Mutating a nanobody against a nuclear transport factor 2 family protein

A glycine sits in a helix of the binding site, where its lack of a side chain lets a binder reach the backbone. It belongs to the target, a nuclear transport factor 2 family protein from a Chloroflexota bacterium. The binder is a nanobody, numbered sequentially along its chain. Structures and binding changes alike are computed here, not measured.

Target: MDEPAVRSQAQAFCDALAAGDVDRAIEDFSPELRRNIGEVLALLPLPANEVAIDSIDHGGTGYNVILRLAGEVDEVMIQTRWKDRDGRPTIVEASHLSKTERAIPDAEADDEAAADGSA

Starting nanobody: QVQLQESGGGLVQAGGSLRLSCAASGSISRIYNMGWYRQAPGKEREFVATINYRGITVYADSVKGRFTISRDNAKNTVYLQMNSLKPEDTAVYYCAVTAGSIISLSGYRTYWGQGTQVTVSS

A model of the two together, with the target as the first chain:
Amino acid sequence: MDEPAVRSQAQAFCDALAAGDVDRAIEDFSPELRRNIGEVLALLPLPANEVAIDSIDHGGTGYNVILRLAGEVDEVMIQTRWKDRDGRPTIVEASHLSKTERAIPDAEADDEAAADGSA
Amino acid sequence: QVQLQESGGGLVQAGGSLRLSCAASGSISRIYNMGWYRQAPGKEREFVATINYRGITVYADSVKGRFTISRDNAKNTVYLQMNSLKPEDTAVYYCAVTAGSIISLSGYRTYWGQGTQVTVSS
Repeated sequence: MDEPAVRSQAQAFCDALAAGDVDRAIEDFSPELRRNIGEVLALLPLPANEVAIDSIDHGGTGYNVILRLAGEVDEVMIQTRWKDRDGRPTIVEASHLSKTERAIPDAEADDEAAADGSA
Repeated sequence: QVQLQESGGGLVQAGGSLRLSCAASGSISRIYNMGWYRQAPGKEREFVATINYRGITVYADSVKGRFTISRDNAKNTVYLQMNSLKPEDTAVYYCAVTAGSIISLSGYRTYWGQGTQVTVSS
């Protein structure tokens, strides 16, 4: 399993979430993650308007992929761990790195005044 | 501090239907996900269905098209309508709720009910 394969699979995961195809997205979860799937899905701001790969780093026997997800009112960064399972890059761990509420578009707040810096 | 009470289990013949209910009470912050899991004797607990606070649902492949999850946010209650039941659906069904928690490093905590038995006879 190499970085292009992980990037391709992680991109397909992101595309599925952004399209609202949550069933396709969870196909990339390991059986272990699926046993606690409600907790894993609670990390995600679904429905998501944008889902993107932030970074991919090789380490040990797999890859760490940081994802940025933007929902209606919040943005999250999650770290996912990908390992080869039967020739398929598979998410074996997921954790929350950050959660911020998206910047409010009201005219009262100019760019410099965004209080939480989260959008 | 969150209590979950499942109801609606029982004995039913194959092809029959049951509706499970689970009400959450106690000191509850926002409930992000509510769902159902099941465990048959000698097997690991498996995912059945979940619904998030925005109404996004996910089902295990084995129950798609037969089971429907829904929630009533005003009552903090999740439901599982189970149709076309098979003997393979026999298990203890557990309600699970994921809510905000200052105790957890992730900011979320999952609470589990005591379980309700569903038995499907052939």

Every mutation is in the binder. Each mutant is built on and compared with the parent sequence, the best design up to that point.

In CDR2, T50 grazes target G38 and L41, and V58 packs against target V22 and L41. In CDR3, Y108 rests on target L43 and H96 and hydrogen-bonds to K99. What does T50→L + V58→Q + Y108→V do to predicted affinity?

Prediction: It lowers it sharply. The model finds no reliable pose. A bulkier leucine, a polar glutamine on a hydrophobic patch and the missing tyrosine could each contribute.

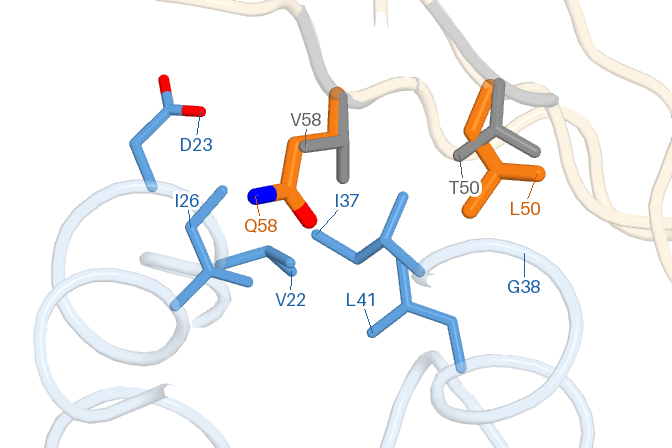
V58→Q and T50→L on the parent's pose near target V22, G38 and L41, with old side chains gray, new ones orange and target residues blue. Only one of the repeated predictions is pictured each time, with dashes for its possible hydrogen bonds; only those that persist from model to model count as bonds in the text.

R54 in CDR2 lies against target P47 and forms a salt bridge with target E72. Is R54→H a good or bad idea for predicted binding?

Prediction: A bad idea, as binding drops. Histidine keeps the proline contact but loses the salt bridge, probably because it is shorter and mostly uncharged.

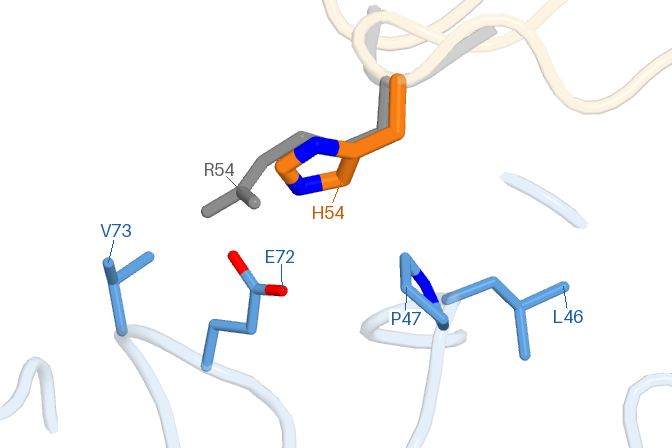
R54→H beside target P47 and E72.

T110 in CDR3 only brushes target E39. What happens to modelled binding when the binder carries T110→Y?

Prediction: It probably deteriorates greatly. The complex has no dependable pose. A light contact need not mean spare room, and the ring may crowd the target helix.

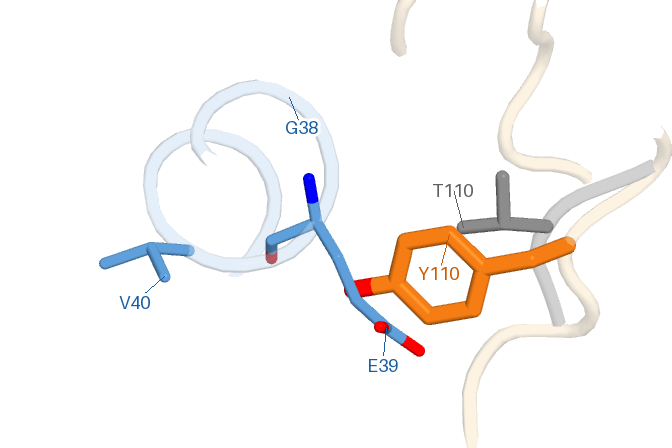
T110→Y on the parent's pose near target G38, E39 and V40.

In CDR2, I56 packs against target L46 and P47, and Y59 grazes target D23. T110 still brushes target E39. Is I56→V + Y59→F + T110→V expected to bind more tightly than the parent sequence?

Prediction: No, binding is weaker. The pose shifts, and although both valines keep the old contacts, F59 loses touch with the target. Removing two hydroxyls near acidic residues may be the cost, but no mutation is isolated.

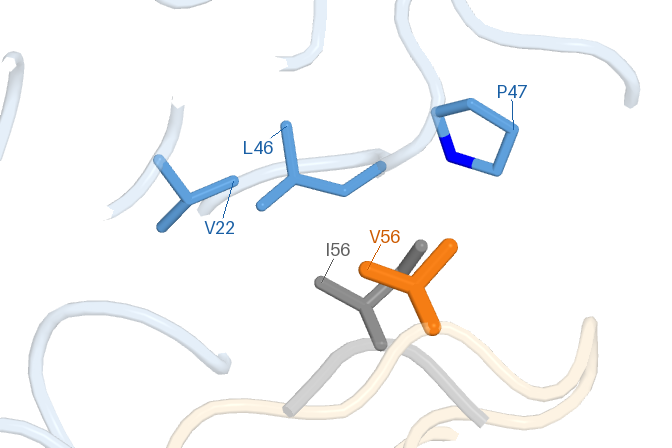
I56→V beside target V22, L46 and P47.

N52 in CDR2 hydrogen-bonds to the backbone of target L46. What does N52→W do to computed affinity?

Prediction: It lowers it drastically, leaving no credible pose. Tryptophan probably cannot reproduce the small amide's bond to this loop.

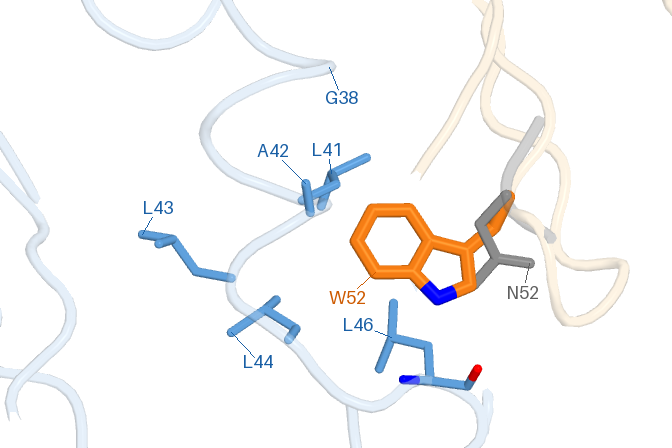
N52→W on the parent's pose near target L41, A42 and L46.

L105 in CDR3 has no lasting contact with the target. Is L105→A a good or bad idea for predicted binding?

Prediction: Neither, really, as binding holds steady. Alanine makes no lasting contact either, so the leucine seems dispensable.

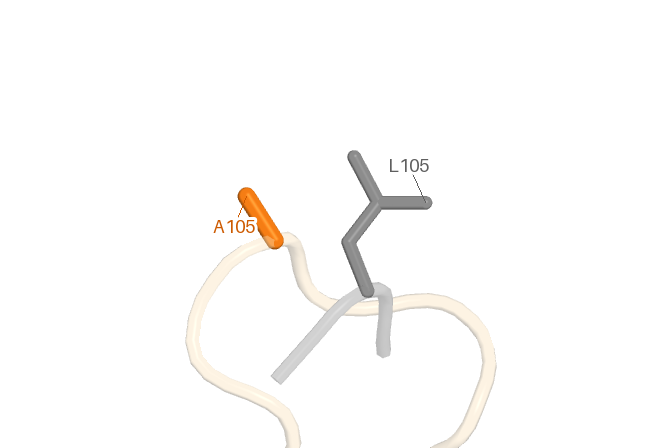
L105→A, with no target residue close enough to draw.

T50 lightly touches target G38 and L41, V58 covers target V22 and L41, and T98 in CDR3 rests on target A42. What happens to modelled binding with T50→S + V58→I + T98→D?

Prediction: It probably deteriorates severely. The model cannot place the binder with confidence. Aspartate may be unwelcome near the target's acidic E39, though either CDR2 mutation could also be responsible.

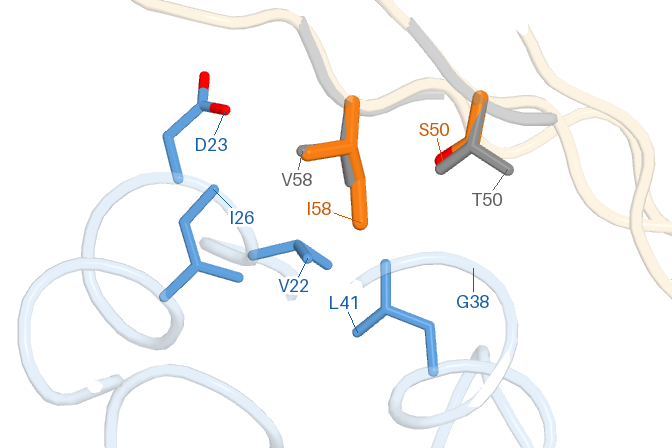
V58→I and T50→S on the parent's pose near target V22, G38 and L41.

T98 packs against target A42. Is the T98→H mutant expected to bind more tightly than the parent sequence?

Prediction: No, binding is essentially unchanged. Histidine touches target G38, E39 and A42 and hydrogen-bonds to the E39 backbone, while binder Y108 leaves target L43. The gains and the loss may cancel, and the parent sequence keeps its threonine.

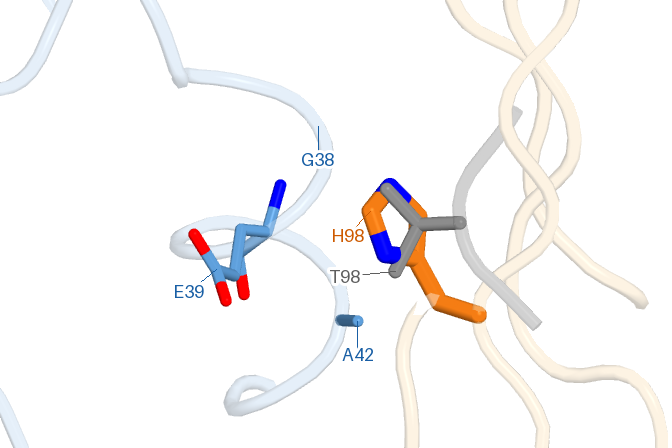
T98→H beside target G38, E39 and A42.

N52 holds the backbone of target L46 by a hydrogen bond. What does N52→S do to predicted affinity?

Prediction: It lowers it steeply, with no trustworthy pose. Serine is polar but probably too short. Since tryptophan fares as poorly, the position seems to need asparagine's particular reach and geometry.

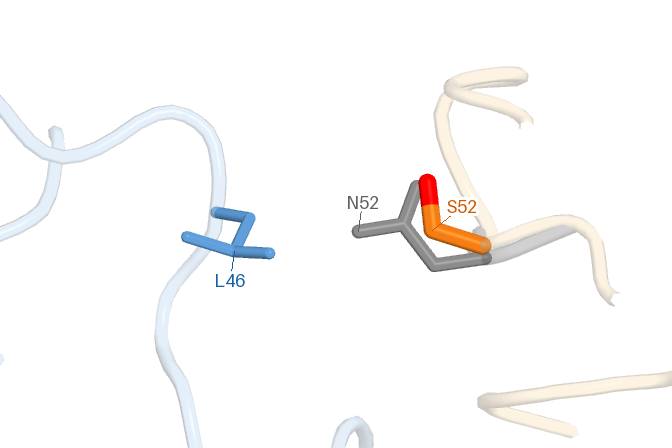
N52→S on the parent's pose near target L46.

T50 just reaches target G38 and L41. Is T50→V a good or bad idea for modelled binding?

Prediction: A bad idea, as binding plunges. No convincing pose remains. Valine has nearly threonine's shape, so the hydroxyl may matter, though the slight contacts do not explain why. The serine tried earlier keeps a hydroxyl, but its companion mutations obscure its effect.

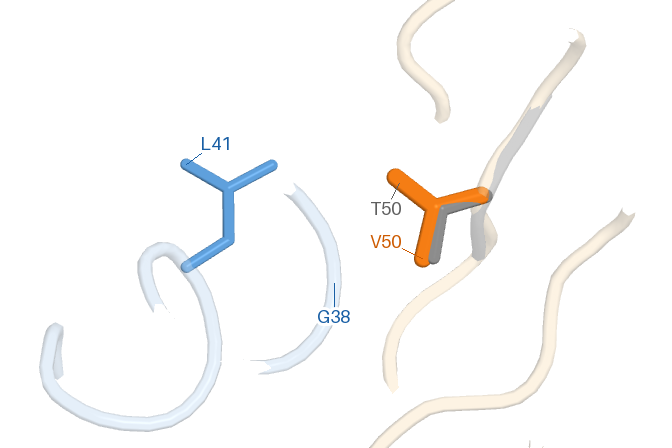
T50→V on the parent's pose near target G38 and L41.

R54 contacts target P47 and E72, I56 lies on target L46 and P47, and I103 in CDR3 has no regular partner. What happens to computed binding with R54→G + I56→V + I103→V?

Prediction: It probably deteriorates. In a shifted pose, G54 and V103 make no stable contact, V56 keeps only target L46, and binder Y108 loses its bond to target K99. As with histidine at 54, the missing salt bridge is a plausible cause.

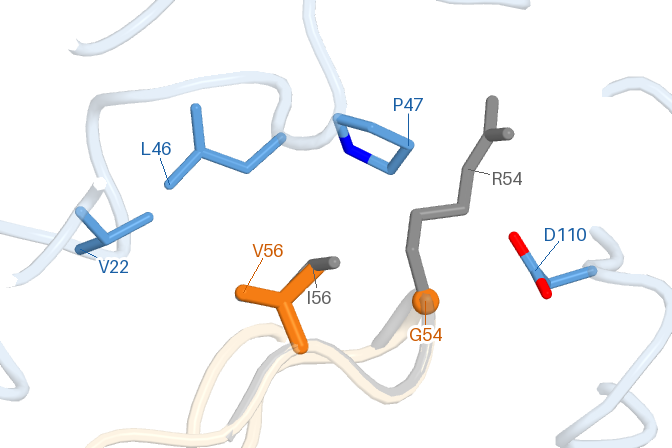
I56→V and R54→G near target L46 and P47, with the parent laid onto the new pose.

I56 packs against target L46 and P47, while in CDR3 S106 grazes target H96 and T110 grazes target E39. Is I56→N + S106→H + T110→H expected to bind more tightly than the parent sequence?

Prediction: No, binding is far weaker. The pose becomes uncertain. A polar amide may suit the leucine and proline poorly, and a ring at 110 recalls the tyrosine, but the effects cannot be separated.

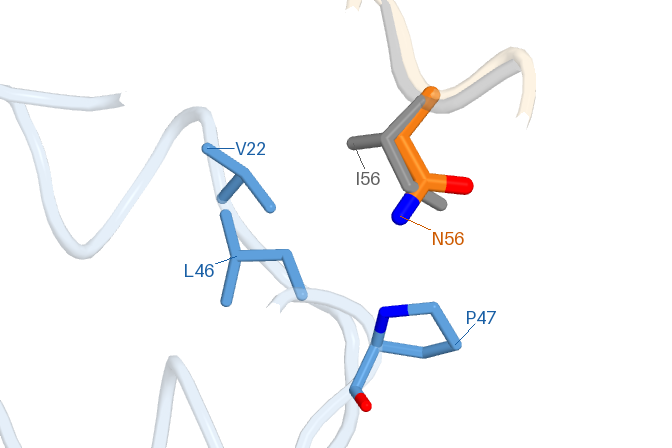
I56→N on the parent's pose near target V22, L46 and P47.

Y32 in CDR1 makes only glancing contact with target A42 and K99. What does Y32→R do to predicted affinity?

Prediction: It raises it, and this mutant becomes the parent sequence. In a shifted pose, arginine packs against target A42, hydrogen-bonds to the backbones of A42 and L44, and forms a salt bridge with D74. Binder R54 gains target L46, while binder Y108 leaves target L43. The new polar bonds seem to outweigh the like charge of target K99 nearby.

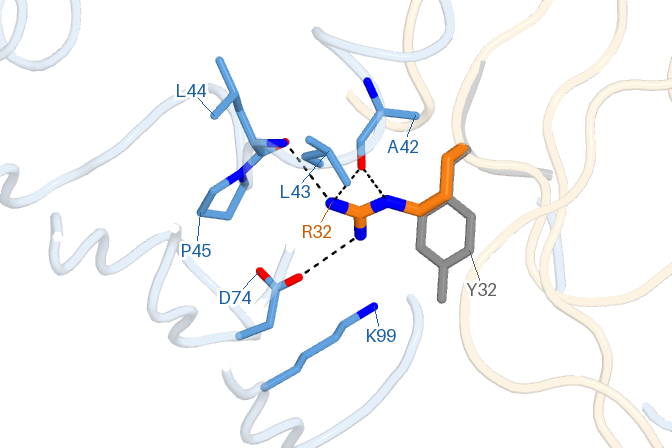
Y32→R near target A42, L44, D74 and K99, with the previous parent laid onto the new pose.

In this parent, N33 in CDR1 touches target G38 and A42 and hydrogen-bonds to the A42 backbone. Is N33→V a good or bad idea for modelled binding?

Prediction: A good idea, as affinity rises greatly, and V33 is carried forward. Valine gives up the hydrogen bond but packs against target G38, L41 and A42, a nonpolar helix face that likely suits it better. The pose shifts, adding packing of framework Y37 on target R35 and I37, and of framework E44 on target R35. The gain comes despite lost salt bridges from binder R30 to target E101 and binder R32 to target D74, and binder R54's departure from target L46.

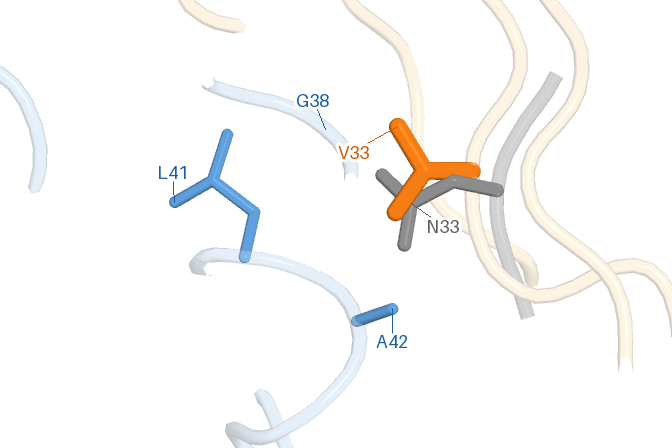
N33→V beside target G38, L41 and A42.

G26 and S29 in CDR1 have no persistent target contacts, while N52 bonds to the backbone of target L46. What happens to computed binding with G26→N + S29→Q + N52→S?

Prediction: It probably deteriorates badly. None of the new residues holds on to the target. As the pose moves, binder Y108 regains target L43 and binder T110 loses target N36. N52→S is the likeliest cause, given its large predicted cost alone.

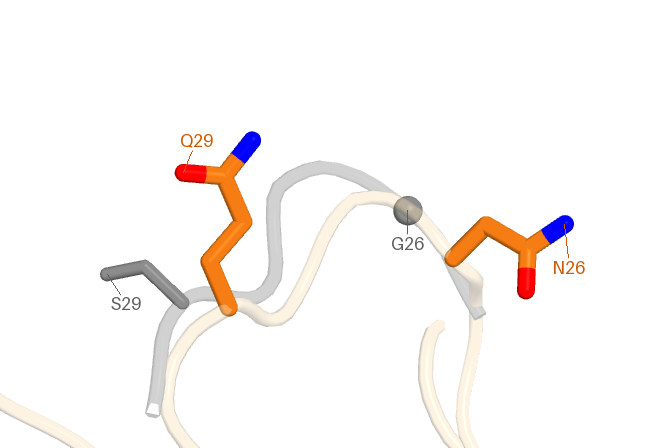
S29→Q and G26→N, with the parent laid onto the new pose and no target residue close enough to draw.

I56 rests on target L46 and P47, V58 now packs against target V22 and I26, and L105 still lacks a partner. Is I56→V + V58→A + L105→S expected to bind more tightly than the parent sequence?

Prediction: Yes, it binds more tightly, and all three mutations are kept. V56 retains both contacts, A58 keeps only target V22, and S105 brushes target H96. The pose shifts, bringing binder I102 onto target H96 and binder Y108 onto target L43, while binder R32 loses its bond to target L44. Smaller side chains may let the binder settle differently, but none earns individual credit, and I56→V also appears in two mutants predicted to be weaker.

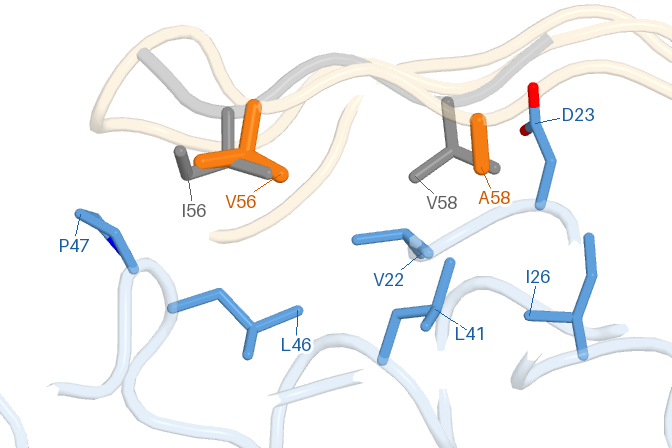
I56→V and V58→A near target V22, I26, L46 and P47.

The best design overall is therefore Y32→R + N33→V + I56→V + V58→A + L105→S. Its interface is modelled with confidence, and its predicted binding is far better than that of the starting nanobody.

Final nanobody: QVQLQESGGGLVQAGGSLRLSCAASGSISRIRVMGWYRQAPGKEREFVATINYRGVTAYADSVKGRFTISRDNAKNTVYLQMNSLKPEDTAVYYCAVTAGSIISSSGYRTYWGQGTQVTVSS

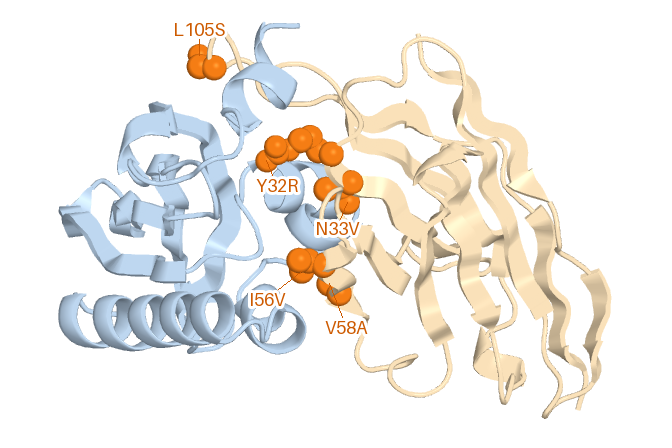
The final complex, with the target pale blue, the binder pale orange and the side chains that differ from the start as orange spheres.

Against the target's G38, L41 and A42, the predictions favor a compact hydrophobic residue at binder position 33, with arginine at 32 reaching the A42 backbone. Along the target's L46 and P47 loop, they favor asparagine at 52 for the backbone bond, a nonpolar branched residue at 56, and arginine at 54 to pair with target E72. A small nonpolar residue at 58 suits target V22.

The favored design also keeps T50 against target L41, and T110 hydrogen-bonded to target N36 and E39. Its framework contributes too, though no mutant tests it: Y37 and F47 cover target I37, E44 pairs with target R35, and K64 pairs with target D23. The predictions argue against replacing N52 or T50, removing the charge at 54, or putting a ring at 110, even where the original contact looks slight.